Side-chain edits in a minibinder against a Pseudonocardia anti-sigma factor antagonist

The surface this binder covers on the Pseudonocardia anti-sigma factor antagonist is mostly helical, with a few loop residues joining in. Leucine, isoleucine and alanine give it hydrophobic character, while glutamates and arginines supply charge.

Target sequence: MRRQDWHDGGPGPTVTAMQASSASDPAAASSRTDGPDQIAVGVTHPEAGAVVVTVGGEVDMLTSPQLRAALLEQVHDEAVELVVVALDGVTFLGTSGLAALIEVREAAHADGVGLRLACTGRRVLRPLSIAGLLPMFDIHDTVEAALAPT

Starting minibinder, 65 residues in three helices: PPPSPAKRRRIFRIMQRLYRNLLAFYRRVQAARAAGLIDEDEEGAYAFNAESIQRFRRYGEERYG

This is the structural model for those sequences.
């Protein structure tokens, strides 16, 4: 009845991570939106040396390159000491997203940059748990908690 | 810039462990479905189908193997 069928390769509904095309562009010159991108990435600097990268939408094979690039840009910025990735806006986290997070984690470690996740949603936490990645990340319930000194 | 040989090897080992975990999860879901049981973990089953898991394995092999 409601079983997803993607894993079986069967003829189940193709309403995958690509179905969430609700992302709207803030294009000031056009009322047309809905490009093929299904991820929104925002960057804020709440305090010196800290950056918050806020992610919304579906992280899949089409969107994970943008996420990886945005995170690595912050990790490689010499002024940045802590990157907080806010993931509660993520509605799907596929294998490509897991790969991106691993790569960013290893880059942050190499550069001596702190990396923390802010997330409570099962759409992120469950894939991380299944993959065995929960112990590898410093996960907090909120961005405020992730920014707090430890 | 490409990662150092040591970092490439570490990433590869992490990805191999992920692949093993994802494959084990997939097999549990398939066994439950074959037994007529309702799959309670829709988020995981939705994200990790056979094609995506094998694509992840190839990505790790090709990029870091």
């Amino acid at each position: 009845m409601r079983r997803q069928d993607w894993h079986d390769g069967g003829p189940g509904p193709t309403v995958t991570a690509m179905q969430a095309s609700s992302a709207s562009d803030p294009a000031a010159a056009s009322s047309r939106t809905d490009g093929p991108d299904q991820i929104a990435v925002g960057v804020t600097h709440p305090e010196a040396g800290a950056v918050v990268v806020t992610v919304g939408g579906e992280v899949d094979m089409l969107t994970s390159p943008q996420l990886r690039a945005a995170l690595l840009e912050q990790v490689h910025d010499e002024a940045v000491e802590l990157v907080v990735v806010a993931l509660d806006g993520v509605t799907f986290l596929g294998t490509s997203g897991l790969a991106a997070l691993i790569e960013v984690r290893e880059a942050a470690h190499a550069d001596g940059v702190g990396l923390r996740l802010a997330c409570t949603g099962r759409r992120v936490l469950r894939p991380l748990s299944i993959a065995g990645l929960l112990p590898m990340f410093d996960i907090h319930d909120t961005v405020e908690a992730a920014l707090a000194p430890t | 810039p490409p990662p150092s040989p040591a970092k490439r090897r570490r990433i590869f080992r992490i990805m191999q462990r992920l692949y093993r975990n994802l494959l084990a999860f997939y097999r549990r879901v398939q066994a439950a479905r074959a037994a007529g049981l309702i799959d309670e973990d829709e988020e995981g089953a939705y994200a990790f189908n056979a094609e995506s898991i094998q694509r992840f394995r190839r990505y790790g092999e090709e990029r870091y193997g």

All structures and binding effects here are computed rather than measured, so they could be mistaken. Each mutant is built on the best design so far, initially the starting sequence, and compared with it. Edits always refer to the binder.

1. When it comes to Y26F+Q30H, predicted binding gets far worse. Neither Y26 nor Q30, both in binder helix 1, has a steady target contact, so lost contacts don't explain why the mutant has no reliable placement. An indirect effect on the binder's fold is possible, from either edit. The starting design stays.

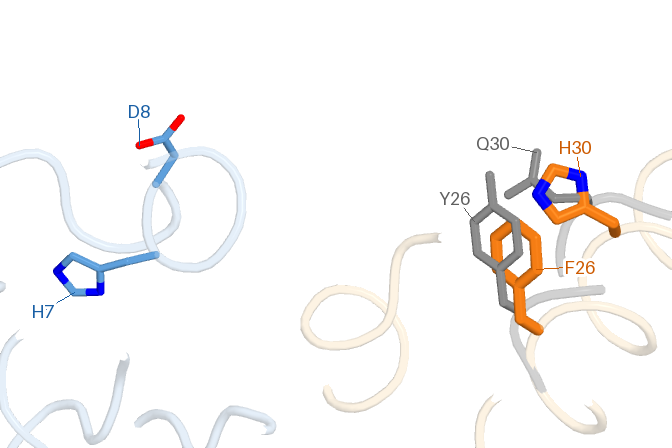
Y26F+Q30H near target H7 and D8, with old side chains in gray, new ones in orange and target residues in blue. Here and below, any dashes link polar atoms that lie close in one sampled model; only those that persist from model to model count as bonds in the text.

2. After N49L+F56M, the binder is expected to show a large loss in affinity. Its loop residue N49 has no regular partner on the target, while F56 in helix 3 rests against target T95 and A99. Methionine keeps the hydrophobicity but gives up the flat, rigid ring. That could matter, though the new complex is too uncertain to read and the two edits can't be separated.

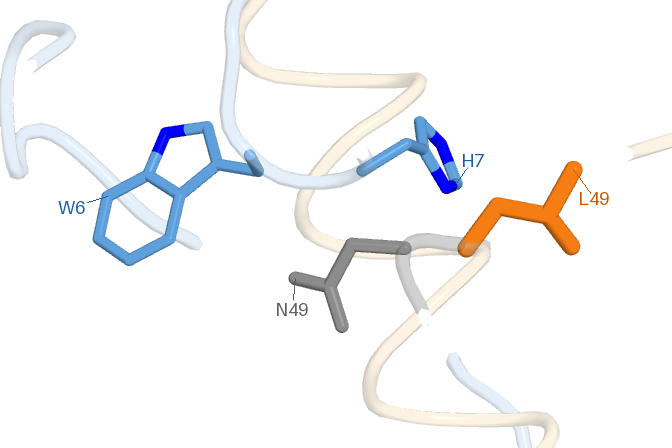
N49L near target W6 and H7, with the mutant overlaid on the earlier design's pose.

3. Taken as a pair, M15T+A47W appears to strongly disfavor binding in the prediction. M15 in binder helix 1 lies against target A99 and E103, and A47 in helix 2 meets target F92. Threonine is shorter than methionine and less comfortable in a helix, while tryptophan needs far more room than alanine. Either might explain why no dependable bound arrangement emerges.

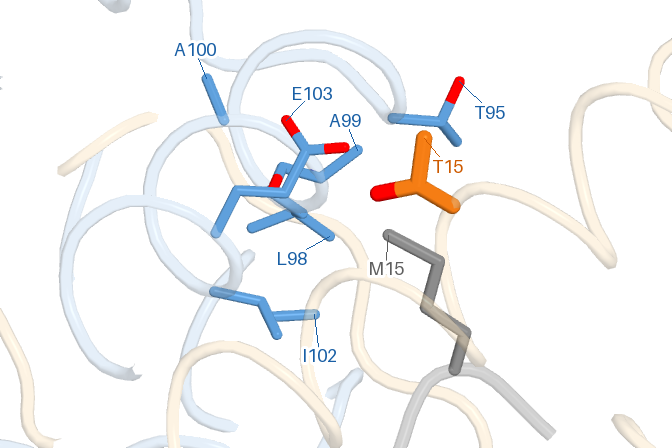
M15T overlaid on the earlier pose, among target residues including A99, I102 and E103.

4. With N49Y, modelled binding gets far worse. The asparagine in this binder loop has no steady target contact, yet the tyrosine mutant can't be placed with any certainty, so the contacts offer no explanation. Asparagine often supports turns through its backbone geometry and local hydrogen bonds. Such a role would fit both this result and the pair containing N49L.

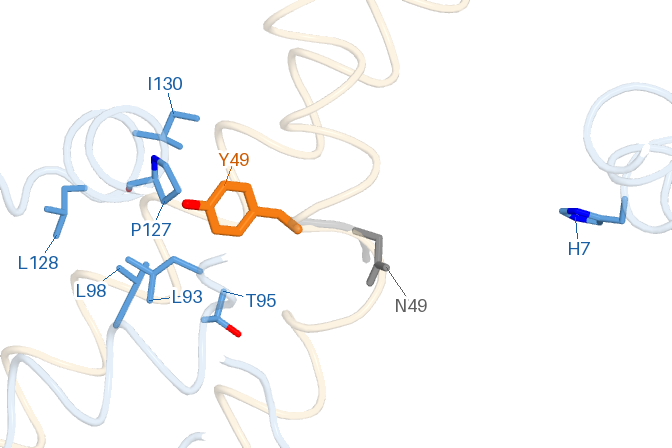
N49Y with surrounding target residues, including L93, T95, L98, P127 and I130.

5. After F25M+D39T, the binder shows a large predicted loss in affinity. F25 in its first helix leans on target I130, whereas its loop residue D39 has no lasting contact. Removing an aromatic face from a hydrophobic partner is a plausible cause. However, there is no trustworthy model of the new interface, and the loop edit could contribute too.

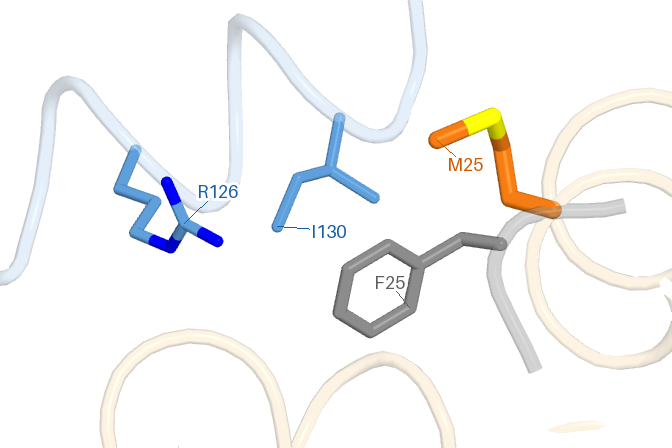
F25M beside target R126 and I130.

6. Taken together, G44W+S52L is predicted to strongly disfavor binding. G44 in binder helix 2 only grazes target H7 and I130, and S52 in helix 3 hydrogen bonds through its backbone to target T95. Leucine could make the same backbone bond, but its bulk might prevent so close an approach. Tryptophan adds still more volume, and with the mutant's position unresolved, neither edit can be singled out.

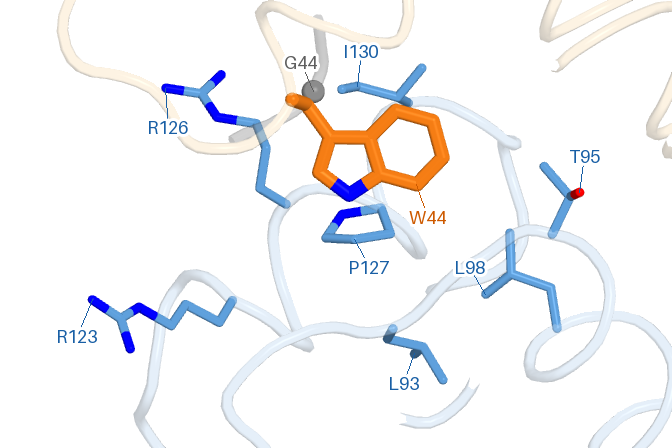
G44W with nearby target residues, including R123, R126, P127 and I130.

7. Now, when it comes to L18R+E40G, predicted binding gets far worse. L18 in binder helix 1 nestles among target L98, I102, A131 and L133, while the binder's loop residue E40 merely brushes target R3. No convincing complex is modelled for the mutant. Burying arginine's charge among hydrophobic residues is the likelier problem, although glycine may also loosen the loop.

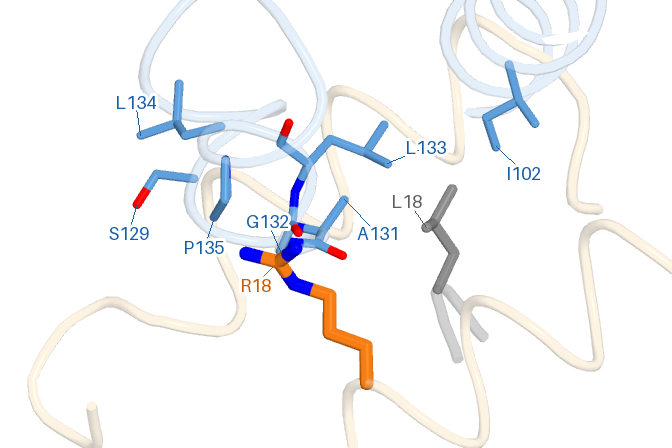
L18R overlaid on the earlier pose, near target residues including I102, A131 and L133.

8. After F56R, expect a large loss in affinity relative to the best design so far. The phenylalanine in binder helix 3 covers target T95 and A99, small residues that offer methyl groups to a ring but no countercharge to arginine. The mutant's placement is uncertain, but a reasonable inference is that this spot prefers an uncharged aromatic, which also fits the pair containing F56M.

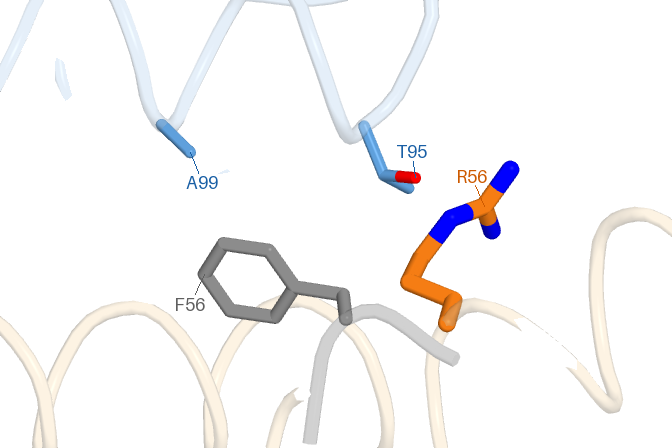
F56R overlaid on the earlier pose, beside target T95 and A99.

9. Taken on its own, D41A appears to disfavor binding in the model. The aspartate, in a binder loop, lies against target R126 and forms a salt bridge with it. Alanine keeps no steady contact, and the binder shifts on the target. A negative charge here probably helps hold the loop against the target's arginine-rich stretch, so D41 stays.

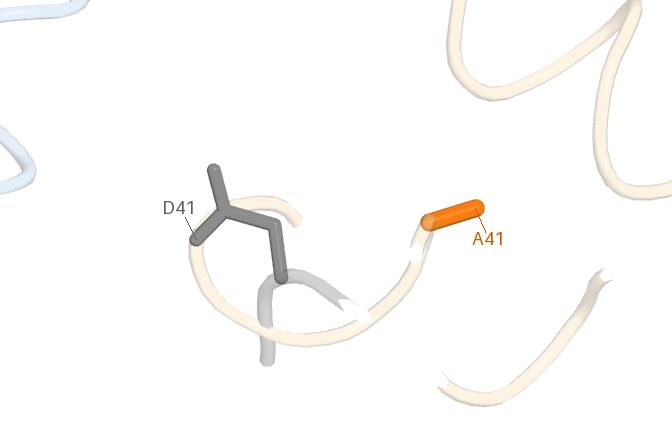
D41A, with the old binder overlaid on the new pose and no target residue close enough to draw.

10. With A47L, computed binding gets far worse. Alanine in binder helix 2 touches target F92, and leucine keeps that contact while also reaching target P127. But the binder moves, so its R10 no longer packs against target E106, nor its D41 against target R126. The larger side chain seems to act as a wedge, consistent with the pair containing A47W. A contact gained locally can cost more elsewhere.

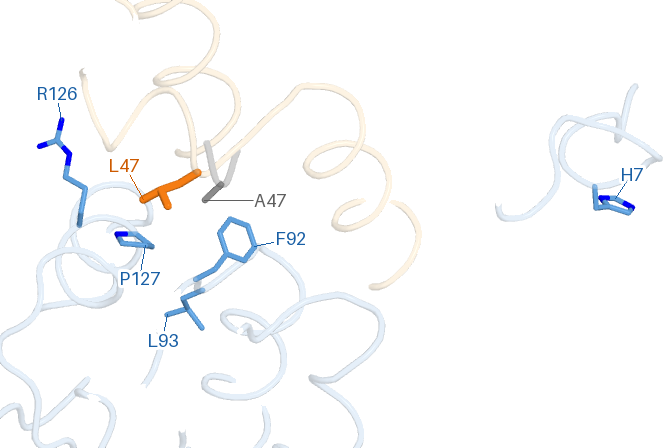
A47L with target H7, F92, L93, R126 and P127.

11. After A45T, the binder shows a predicted loss in affinity. Neither alanine nor threonine at this helix 2 position holds a target contact, yet the pose changes and binder D41 loses its packing against target R126. Threonine branches close to the backbone and suits helices less well than alanine, so it may disturb the helix and the neighboring loop.

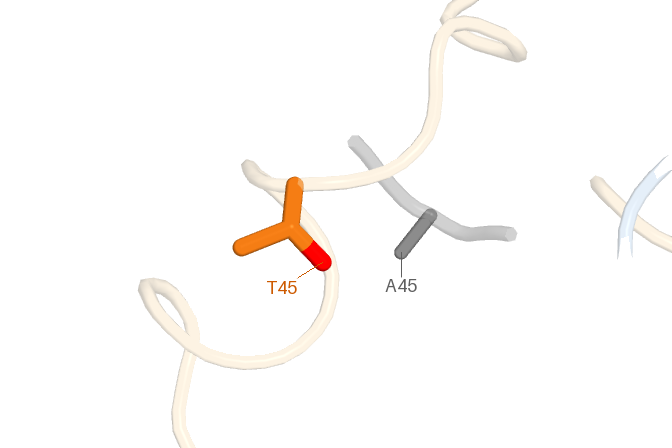
A45T, with the old binder superimposed on the new pose and no target residue near enough to show.

12. Taken as a pair, M15L+Y46H appears binding-neutral in the prediction. In binder helix 1, leucine keeps methionine's contact with target A99 and trades target E103 for I102. In helix 2, histidine sits against target F92 as tyrosine does. The pose shifts, but a hydrophobic chain and a ring remain, which may be enough, unless opposing effects cancel. Neither edit is carried forward.

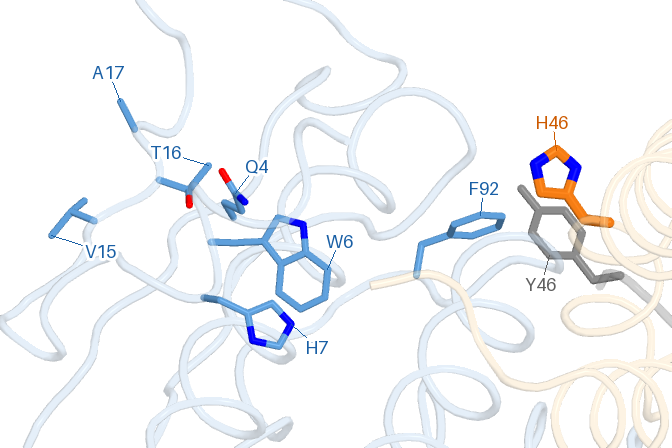
Y46H with nearby target residues, including W6, H7 and F92.

13. When it comes to L18V, predicted binding gets better. Leucine in binder helix 1 touches target L98, I102, A131 and L133, while valine retains only L133. Its neighbors gain, however: binder M15 now reaches target I102, and binder L22 reaches target L98. A smaller side chain that is still hydrophobic may let the helix settle more evenly. This mutant becomes the best design so far, and L18V is carried forward.

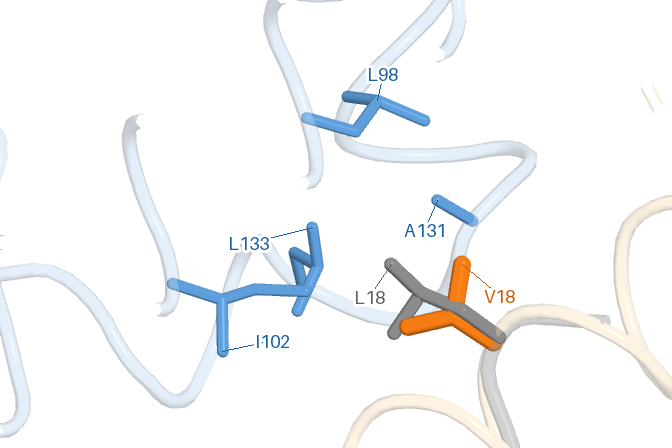
L18V among target L98, I102, A131 and L133.

14. After I11R, the binder is expected to lose affinity relative to the L18V design. Both side chains at this helix 1 position lie against target E106, but arginine forms no salt bridge despite the opposite charge. Binder K7 gains contact with target A110 and binder V18 with target A131, while binder R63 comes near the like-charged target R68. That repulsion, or the loss of isoleucine's compact hydrophobic surface, may outweigh the gains.

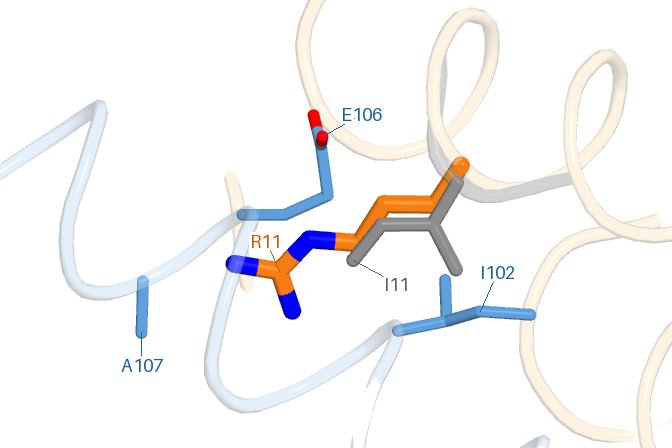
I11R beside target I102, E106 and A107.

15. Taken on its own, F48I is modelled as roughly binding-neutral. The phenylalanine in this binder loop spans target T95, L98, P127 and I130, and isoleucine keeps just I130. Meanwhile, binder V18 picks up target A131 and binder S52 settles against target T95, which may compensate for the shorter reach. With no clear advantage, the edit is not kept.

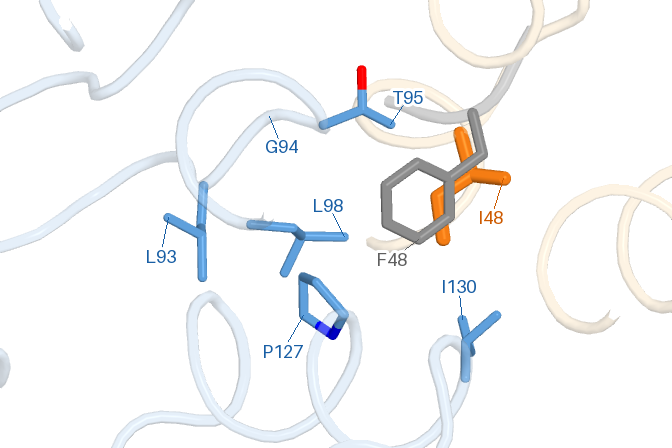
F48I with surrounding target residues, including T95, L98, P127 and I130.

16. With Y64G, predicted binding gets far worse. The tyrosine near the end of binder helix 3 both rests against target E103 and hydrogen bonds to it, and glycine does neither. The binder also shifts, taking its Y46 and A47 away from target F92. The tyrosine probably helps set the whole binder's orientation, though glycine may also fray the helix end.

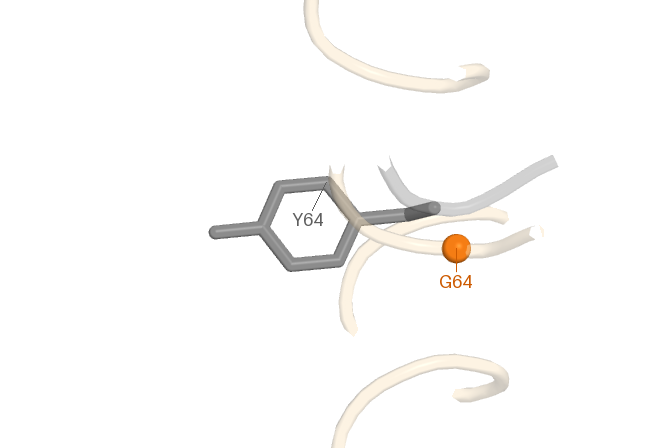
Y64G, with the old binder overlaid on the new pose and no target residue within drawing distance.

17. After F56E, the binder shows a large computed loss in affinity. In place of the ring's contacts with target T95 and A99, glutamate hydrogen bonds to the target backbone at M61, T95 and S96 and to the T95 and S96 side chains, and touches M61 and G94. The binder repositions, bringing its P3 to target E103 and its I11 to target I102 and E103. Binder M15 loses those same residues, and binder L22 loses target L98. The new hydrogen bonds apparently can't repay the disrupted packing and the cost of stripping water from a charge.

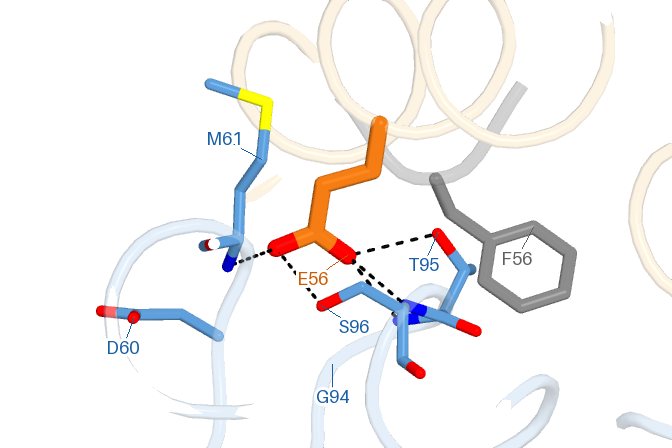
F56E near target D60, M61, G94, T95 and S96, with the old binder overlaid on the new pose.

18. Taken together, L22K+R63E appears to strongly disfavor binding in the model. L22 in binder helix 1 contacts target L98 and A131, and R63 in helix 3 forms a salt bridge with target E103. Lysine would put a charge on a hydrophobic patch, and glutamate would face another acid. Either could be costly, but the mutant has no well-defined position and the edits aren't tested separately.

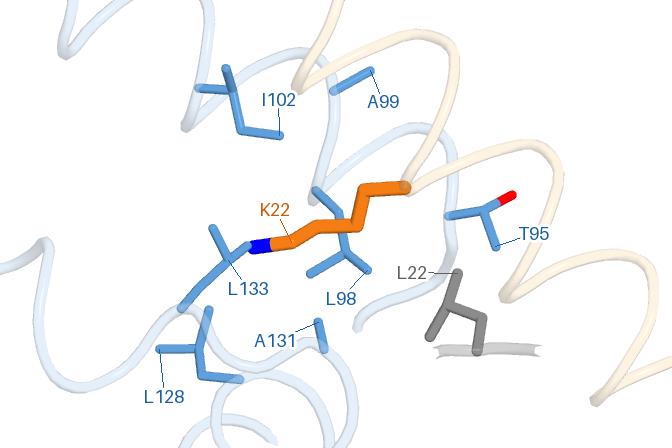
L22K overlaid on the earlier pose, near target residues including L98, I102 and A131.

19. Now, when it comes to G44F+F48Y, predicted binding gets better. Glycine in binder helix 2 hardly reaches target I130, whereas phenylalanine spreads across target R122, R123, R126, P127 and I130. Arginine's long chain and flat end can both pack well against a ring. The binder's new loop tyrosine keeps target T95, L98 and P127, gives up I130, and adds a hydrogen bond to the backbone of target L93. Binder D41 also gains target I130, although binder R63 approaches the positive target R68. The added packing, the hydrogen bond or both may account for the gain, and both edits are kept.

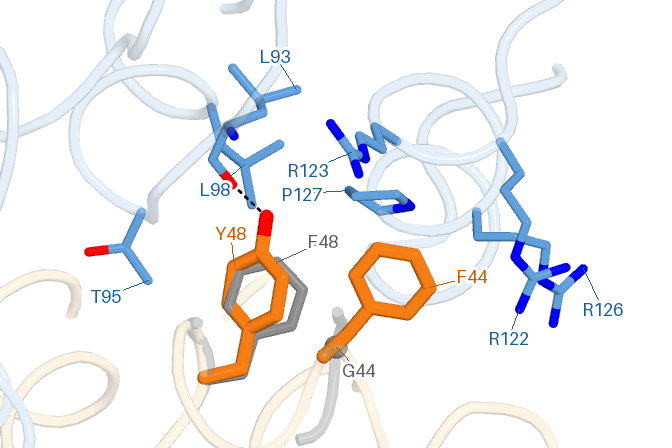
G44F+F48Y near target residues including L93, T95, R122, R126 and P127, with the old binder overlaid on the new pose.

The best design overall is L18V+G44F+F48Y. It ranks far above the start in predicted binding, and its interface is modelled with confidence.

Final sequence: PPPSPAKRRRIFRIMQRVYRNLLAFYRRVQAARAAGLIDEDEEFAYAYNAESIQRFRRYGEERYG

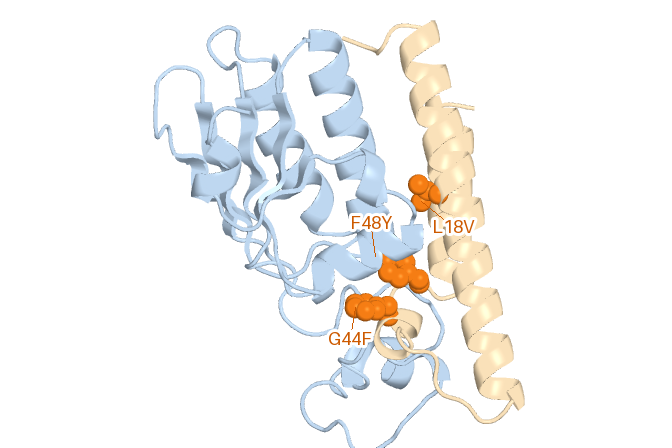
The whole final complex, with the target in pale blue, the binder in pale orange and the side chains changed by L18V+G44F+F48Y as orange spheres.

So what does this target want from a binder? The predictions favor hydrophobic side chains over target L98, A99, I102, I130, A131 and L133, supplied by binder I14, M15, V18, L22, F25 and F56. Valine does better than leucine at binder position 18, and phenylalanine does far better than either charge at 56. Near target P127, the favored binder combination is F44 with Y48, giving broad aromatic contact and a hydrogen bond to the target backbone, alongside a small alanine at 47.

Around that core, the predictions favor complementary polar groups. Binder D41 and E43 meet the basic patch at target R122 and R126, binder R10 pairs with target E106, and binder Y59, R63 and Y64 converge on target E103. Among these, single edits support keeping the acid at 41 and the tyrosine at 64.

The predictions argue against a charge at binder position 56, arginine at 11 and extra bulk at 47. Positive charges at 18 and 22 also look risky, though that evidence comes from paired edits. Binder A45 and N49 are best left alone too, since changes there lower predicted binding even though neither has a steady contact with the target.